The binder covers a patch of a Bacillus group-specific protein where helices, strands and loops meet, a surface of hydrophobic side chains mixed with polar groups and exposed backbone. All structures here are computed, as is every verdict on whether binding rises, falls or holds; nothing is measured.

Target sequence: MEHLEKVNRPQNLDEFIQQRCIVAIDKKIEAQLFYKACMKAFGLTKVSFIGTRTFYKNLKNMGLVLKKSNNNKIYIFGLTLK

Starting binder, a 73-residue minibinder: SEEEAEEAVRALRRLSERFSADQVVALRAWRGEELFSSRLSRRVRREVGEVLRELGRRSPAGRRFYEAFLRAQ

Computed backbone of the complex, before any changes:
């Protein structure tokens, strides 16, 4: 268990999605929660890092759909965390 | 706008390079309106149609998405 976690850390967003996410038409996830999970997986929780604005721009540039919902939270559509 | 639709076409192509056809449909199915607009140029609508047609060849969900596009034209 412990050695697999350290060996299998995703190095970029593509790897994170393939390794740690479920992609399905009926899924969505709050963008802020997704951001925190990515930063933790990359090992950036305490160190200098990318801010949410730039991160969300990168998600959009990758082709993901981000939309503000009725509760003013931003959601990413088509995926969630495992 | 046409600029947004062109970026959406590029996004579909970028996603298709990284994900399976079923995944691409799942990631984009919620925002078909930008891709389906009859107000887009003929060139952009043809590019959208080509990408969606290919997705439809690879996946039943992709076929339904492509058929929705055709109905909107």
């Amino acid at each position: 268990m412990e050695h697999l976690e350290k060996v299998n850390r995703p190095q970029n967003l593509d790897e994170f999605i393939q390794q740690r996410c479920i992609v399905a038409i009926d899924k969505k996830i709050e963008a802020q929660l997704f951001y925190k999970a990515c930063m933790k997986a990359f090992g950036l929780t305490k160190v200098s890092f990318i801010g949410t604005r730039t991160f969300y721009k990168n998600l959009k540039n990758m082709g993901l759909v981000l939309k503000k919902s009725n509760n003013n939270k931003i959601y990413i559509f088509g995926l969630t965390l495992k | 706008s046409e600029e947004e639709a062109e970026e959406a076409v590029r996004a579909l192509r970028r996603l298709s390079e990284r994900f399976s056809a079923d995944q691409v449909v799942a990631l984009r199915a919620w925002r078909g309106e930008e891709l389906f607009s009859s107000r887009l140029s003929r060139r952009v609508r043809r590019e959208v149609g080509e990408v969606l047609r290919e997705l439809g060849r690879r996946s039943p969900a992709g076929r339904r998405f492509y058929e929705a596009f055709l109905r909107a034209q």

Each variant is built on the current lead, initially this sequence, and compared with it. Changed residues always belong to the binder.

Should I expect lysine in place of Arg18, with tyrosine in place of Leu27, to boost binding? Arg18 forms a salt bridge with target Asp14 and a backbone hydrogen bond to Gln18. Leu27 rests on target Val23, Leu64, Gly78 and Leu79.

Result: No, expect a steep decline. No reliable pose emerges, and either change could be responsible.

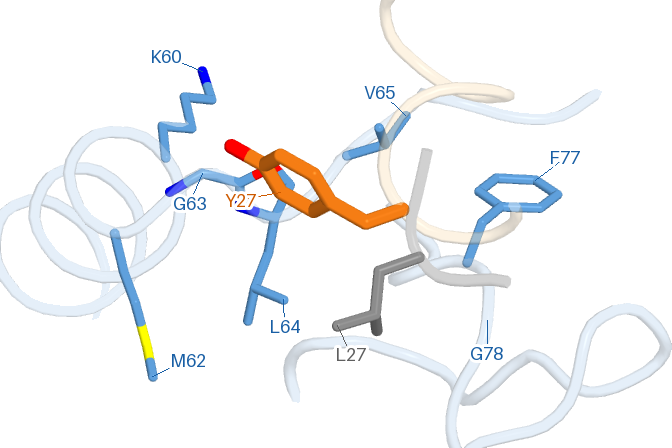
Tyrosine in place of Leu27, overlaid on the earlier pose near target Leu64 and Gly78, with the old side chain gray, the new orange and the target blue. The close-ups each come from a single predicted structure, whose polar contacts are dashed; the description keeps to bonds found in a majority of the models.

Gain, loss or no change from tyrosine in place of Phe19 and asparagine in place of Trp30? Phe19 lies against target Ile17, Gln18 and Met62, and Trp30 against target Phe77.

Result: A predicted gain, making this the current lead. Tyr19 keeps those neighbors and hydrogen-bonds to target Asp14. Asn30 retains Phe77 and adds a backbone hydrogen bond to target Lys67. Either new bond may help.

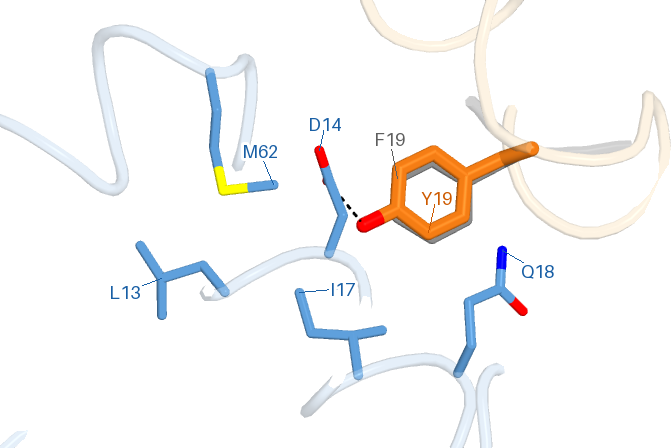
Tyrosine in place of Phe19, by target Asp14, Ile17, Gln18 and Met62.

Does binding drop with tryptophan in place of Arg28? The arginine hydrogen-bonds to the backbone of target Gly63 and leans on Val65.

Result: Yes, it drops sharply in the prediction. The Gly63 bond survives, but the Val65 contact goes, as does binder Gln23's hydrogen bond to target Gln18. The rigid rings probably fit poorly here.

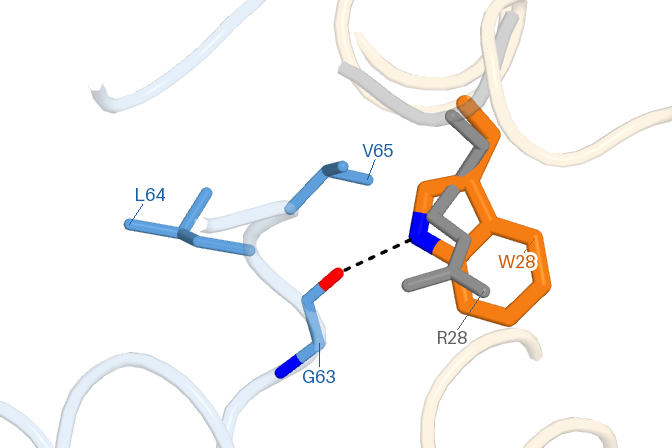
Tryptophan in place of Arg28, by target Gly63 and Val65.

Should I expect lysine in place of Tyr19 to boost binding? This loop tyrosine bonds to target Asp14 and nestles against Ile17, Gln18 and Met62.

Result: No, expect a large decline, with no dependable pose. Lysine could pair with Asp14, but presumably cannot replace the ring's broad packing surface.

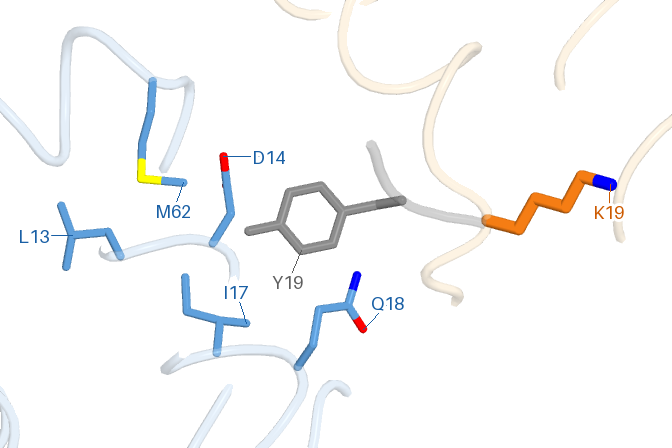
Lysine in place of Tyr19, overlaid on the earlier pose near target Asp14 and Ile17.

Gain, loss or no change from alanine in place of Tyr19, the residue that spans target Asp14, Ile17, Gln18 and Met62?

Result: A heavy predicted loss, and the placement becomes uncertain. A methyl group offers neither a hydrogen bond nor much bulk, again suggesting that the ring matters.

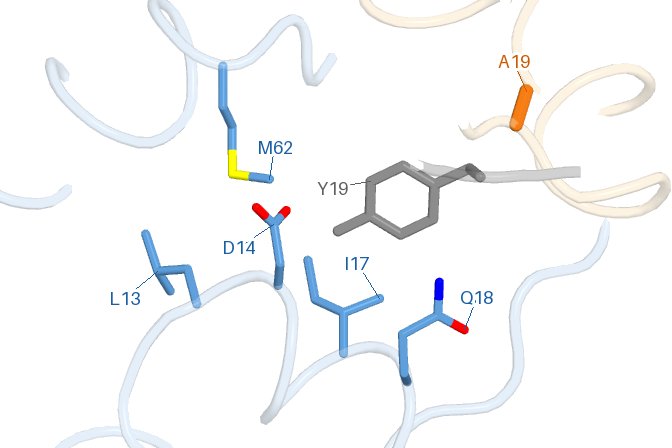
Alanine in place of Tyr19, overlaid on the earlier pose near target Ile17 and Met62.

Does binding drop with lysine in place of Arg28, which meets target Gly63 and Val65?

Result: No, predicted binding climbs, and this becomes the current lead. Lys28 keeps the Gly63 backbone bond, though it initially lacks the Val65 contact. Its slimmer tip may fit better, but the contacts do not explain the gain.

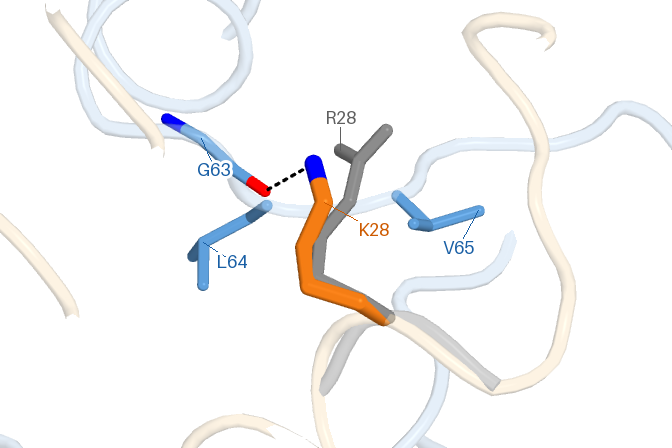
Lysine in place of Arg28, by target Gly63 and Val65.

Should I expect methionine in place of Gln23, with threonine in place of Glu33, to boost binding? Gln23 hydrogen-bonds to target Gln18 and touches Val23, while Glu33 has no lasting target contact.

Result: No, expect a severe decline and no trustworthy pose. Methionine cannot reproduce the amide's bond, but threonine might also weaken the binder's second helix.

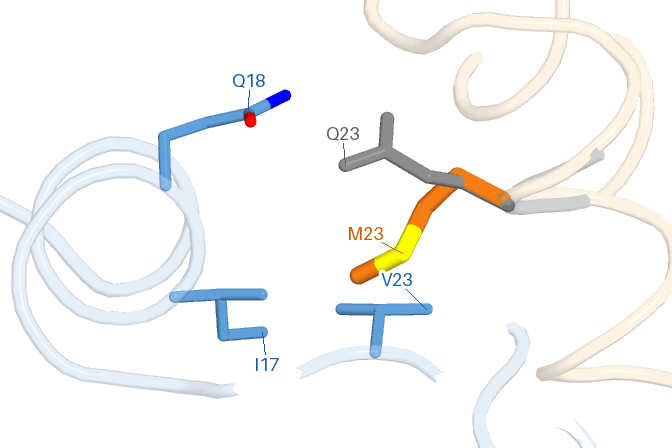
Methionine in place of Gln23, overlaid on the earlier pose near target Gln18 and Val23.

Gain, loss or no change from tyrosine in place of Leu27 and proline in place of Lys28? Leu27 sits among target Val23, Leu64, Gly78 and Leu79, and Lys28 bonds to target Gly63.

Result: A large predicted loss, without a settled pose. Proline may distort the helix, or tyrosine may push a hydroxyl into a hydrophobic spot.

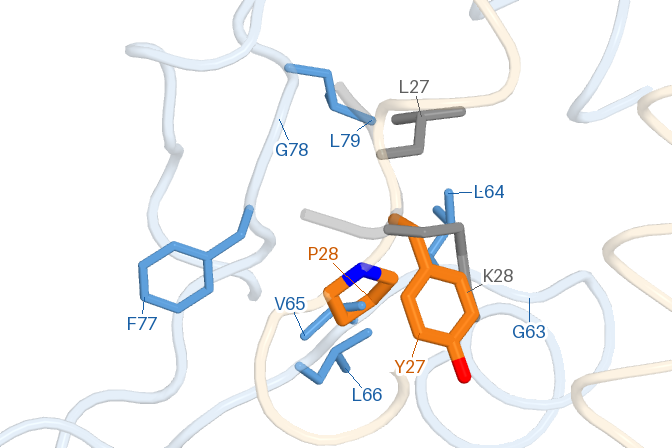
Tyrosine in place of Leu27 and proline in place of Lys28, overlaid on the earlier pose near target Gly63 and Leu64.

Does binding drop with valine in place of Ala26? The alanine tucks against target Val23, Ala24 and Ile25.

Result: Yes, the computed drop is steep, and no convincing pose remains. Valine branches next to the backbone, so it probably crowds this spot and suits the helix less well.

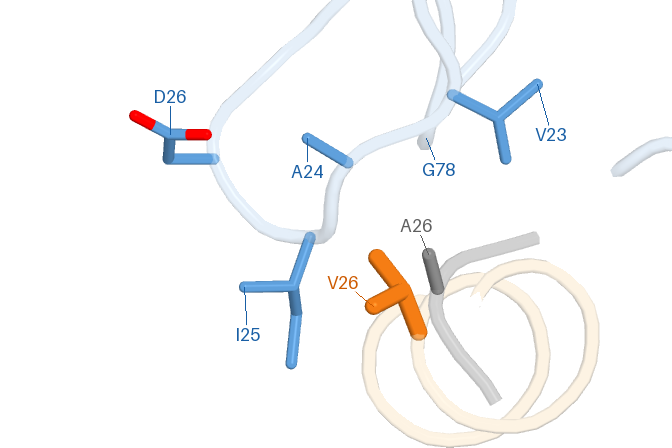
Valine in place of Ala26, overlaid on the earlier pose near target Val23, Ala24 and Ile25.

Should I expect tyrosine in place of Gln23, with threonine in place of Ala26, to boost binding? Both original residues touch target Val23; Gln23 also bonds to target Gln18, and Ala26 meets Ala24 and Ile25.

Result: No, expect a major decline, with the pose unresolved. Threonine branches like valine and may crowd similarly, though tyrosine could also contribute.

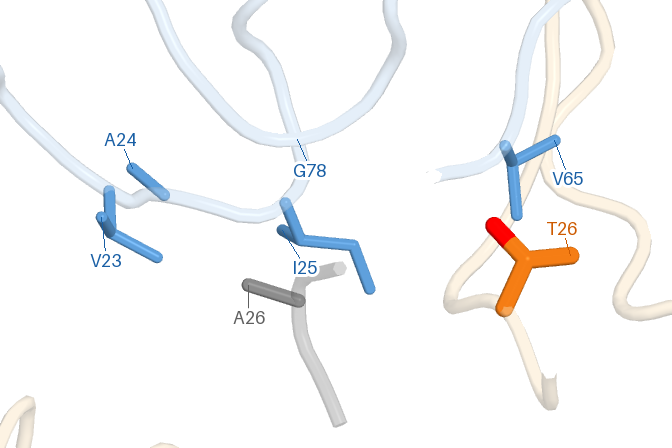
Threonine in place of Ala26, overlaid on the earlier pose near target Ala24 and Ile25.

Gain, loss or no change from phenylalanine in place of Leu27, which contacts target Val23, Leu64, Gly78 and Leu79?

Result: Essentially no predicted change, so the current lead stays. Phe27 keeps Val23 and Leu64 but loses the other two, and binder Ala26 leaves target Ile25. A nonpolar ring seems tolerable without adding anything.

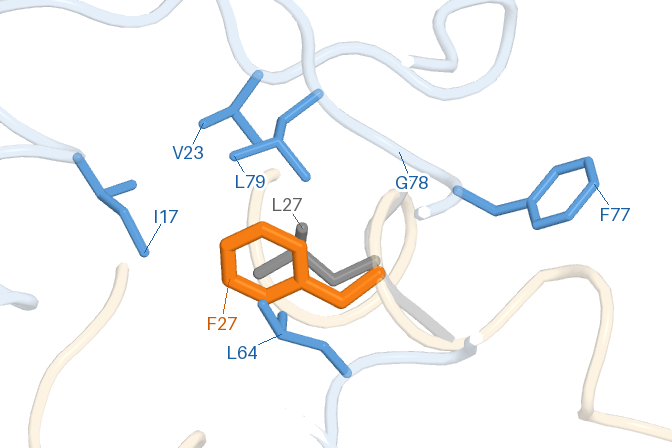
Phenylalanine in place of Leu27, by target Val23, Leu64 and Leu79.

Does binding drop with serine in place of Arg14 and valine in place of Ala26? Arg14 hydrogen-bonds to the backbone of target Asn61, and Ala26 adjoins target Val23, Ala24 and Ile25.

Result: Yes, it is predicted to plunge, leaving no credible pose. Valine alone already does this, so serine's effect cannot be read.

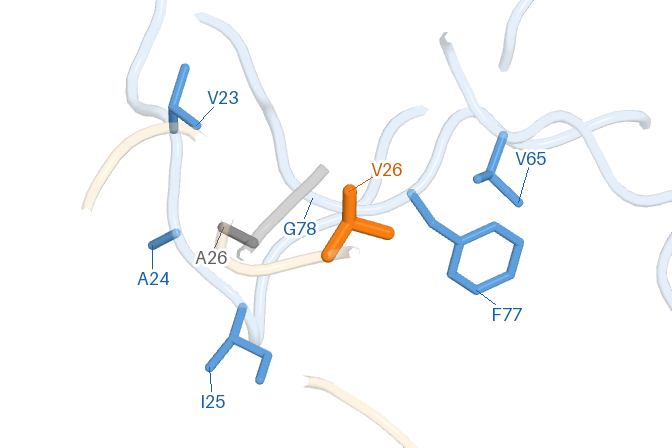
Valine in place of Ala26, overlaid on the earlier pose near target Val23 and Ile25.

Should I expect glutamine in place of Ala26, with asparagine in place of Lys28, to boost binding? Ala26 faces target Val23, Ala24 and Ile25, while Lys28 reaches the target's Gly63 backbone.

Result: No, expect a large decline. Gln26 keeps the same neighbors and binder Ala11 gains contact with Gly63, but Asn28 only grazes Gly63 and Val65. The missing hydrogen bond or the extra bulk at 26 could be responsible.

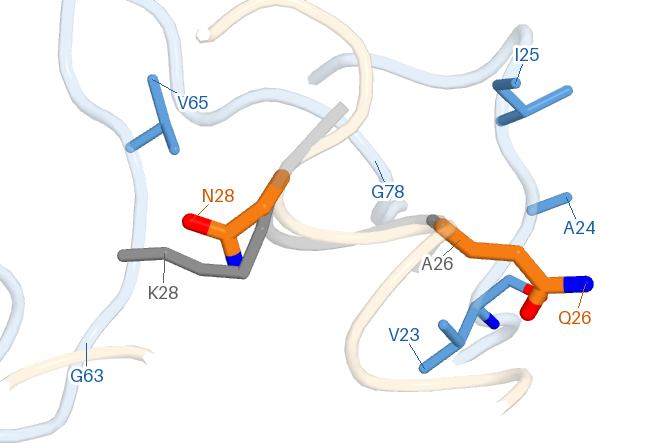
Glutamine in place of Ala26 and asparagine in place of Lys28, by target Ile25 and Gly63.

Gain, loss or no change from lysine in place of Arg14 and methionine in place of Asn30? Arg14 bonds to target Asn61, and Asn30 touches target Phe77 and makes a backbone bond to Lys67.

Result: A steep predicted loss, with no reliable pose. Lysine's shorter reach or the missing amide at 30 might matter; the pair cannot be separated.

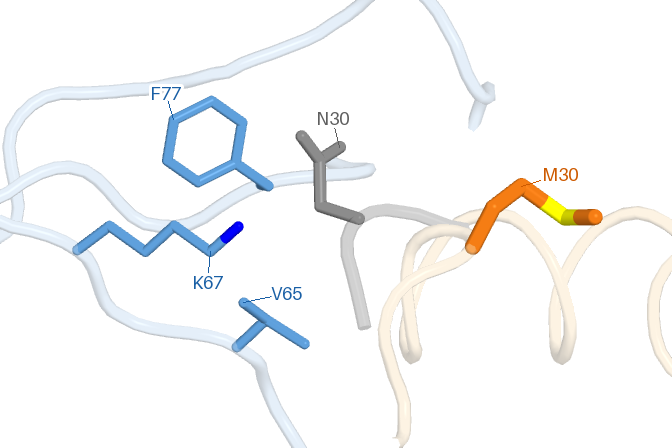
Methionine in place of Asn30, by target Lys67 and Phe77.

Does binding drop with glutamine in place of Ala11 and glutamate in place of Tyr19? Ala11 touches target Met62, and Tyr19 meets target Asp14, Ile17 and Gln18.

Result: Yes, predicted binding falls far, and the pose is uncertain. Glutamate removes the ring and may repel Asp14, although glutamine's share is unknown.

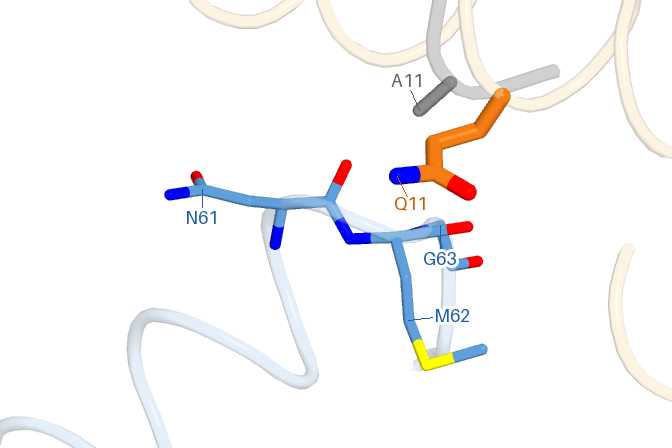
Glutamine in place of Ala11, overlaid on the earlier pose near target Asn61 and Met62.

Should I expect glutamine in place of both Asn30 and Arg31 to boost binding? Asn30 engages target Lys67 and Phe77, while Arg31 just brushes target Val65.

Result: Yes, a boost is likely, and this becomes the current lead. Gln30 preserves both contacts, and Gln31 settles onto Val65. That packing, or glutamine's greater ease in a helix than asparagine's, may explain it.

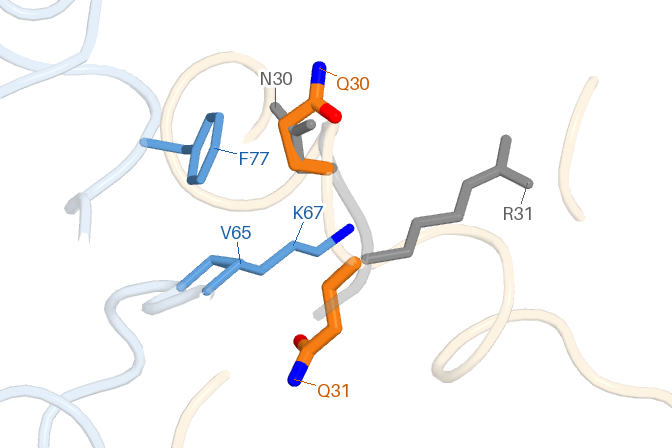
Glutamine in place of Asn30 and Arg31, by target Val65, Lys67 and Phe77.

Gain, loss or no change from isoleucine in place of Leu15 and valine in place of Lys28? Leu15 covers target Met62 and Gly63. Lys28 bonds to Gly63 and now also rests on target Val65.

Result: A large predicted loss, in a different pose. Ile15 lands on target Val23 and Leu64, and Val28 scarcely reaches Val23. Losing the Gly63 bond may unseat the binder, though either branched residue could disturb its helix.

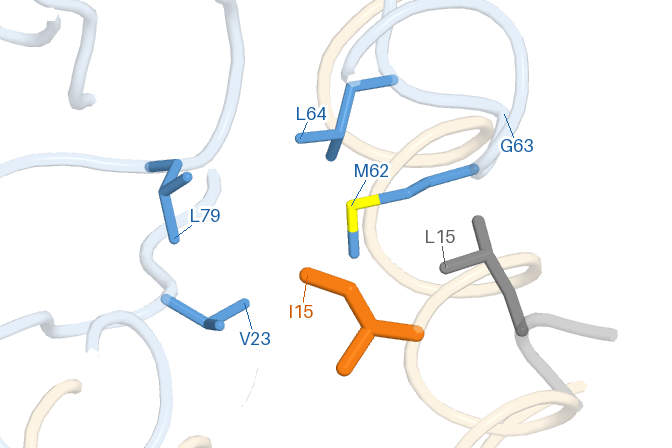
Isoleucine in place of Leu15, by target Val23, Met62 and Leu64.

Does binding drop with arginine in place of Ala11 and asparagine in place of Gln31? Ala11 skims target Asn61, Met62 and Gly63, and Gln31 lies on target Val65.

Result: No, predicted binding holds about steady, and the current lead stays. Arg11 hydrogen-bonds to Asn61, including its backbone, and touches Gly63. Asn31 keeps Val65, but binder Lys28 loses it. Gains and losses may cancel.

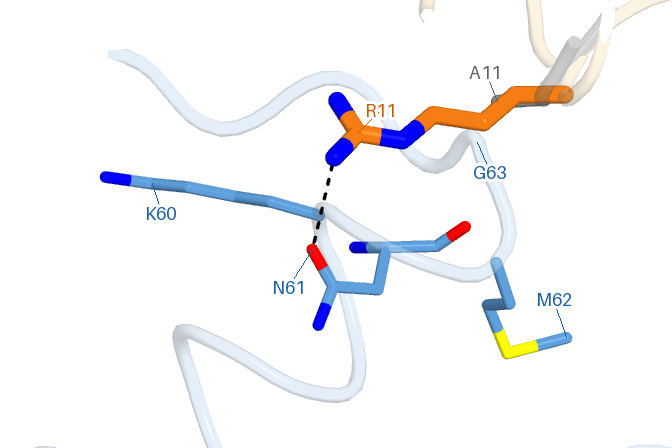
Arginine in place of Ala11, by target Asn61 and Gly63.

Should I expect tryptophan in place of Lys28, which holds target Gly63 and Val65, to boost binding?

Result: No, expect a sharp decline. The binder shifts, and Trp28 meets target Val23 instead. As before, this position seems ill suited to bulky rings.

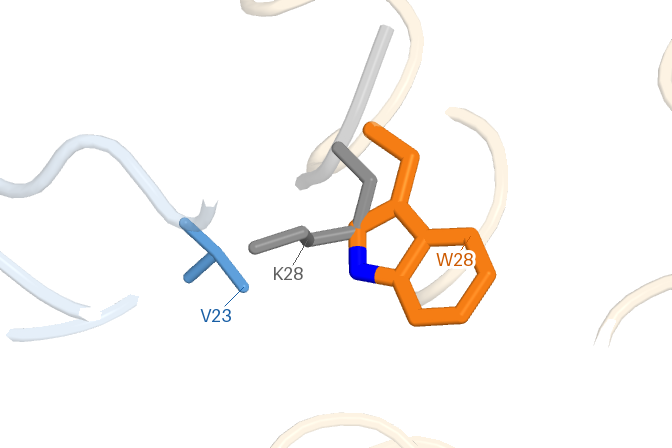
Tryptophan in place of Lys28 near target Val23, with the old binder overlaid on the new pose.

The best design overall carries tyrosine in place of Phe19, lysine in place of Arg28, and glutamine in place of both Trp30 and Arg31. Its interface is confidently modelled, and its predicted binding is far better than the start's.

Final sequence: SEEEAEEAVRALRRLSERYSADQVVALKAQQGEELFSSRLSRRVRREVGEVLRELGRRSPAGRRFYEAFLRAQ

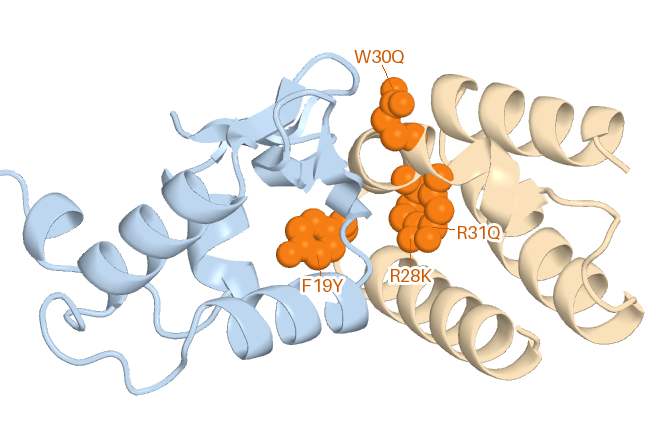
The final complex, target pale blue and binder pale orange, with side chains that differ from the start as orange spheres.

What does this target want from a binder? The predictions favor an aromatic ring at binder position 19, with tyrosine bonding to target Asp14. They favor a small alanine at 26 against target Val23, Ala24 and Ile25, and a nonpolar leucine or phenylalanine at 27 against target Val23 and Leu64. At 28 they prefer a slender, flexible hydrogen-bond donor for the target's Gly63 backbone, lysine over arginine. Glutamines at 30 and 31, tested only together, suit target Lys67, Phe77 and Val65.

Binder Arg14, Leu15, Arg18 and Gln23 keep target contacts and seem worth retaining, although none is changed alone. The predictions argue against losing the ring at 19, enlarging 26 or putting tryptophan at 28 and, less certainly, against tyrosine at 27 or short side chains at 28.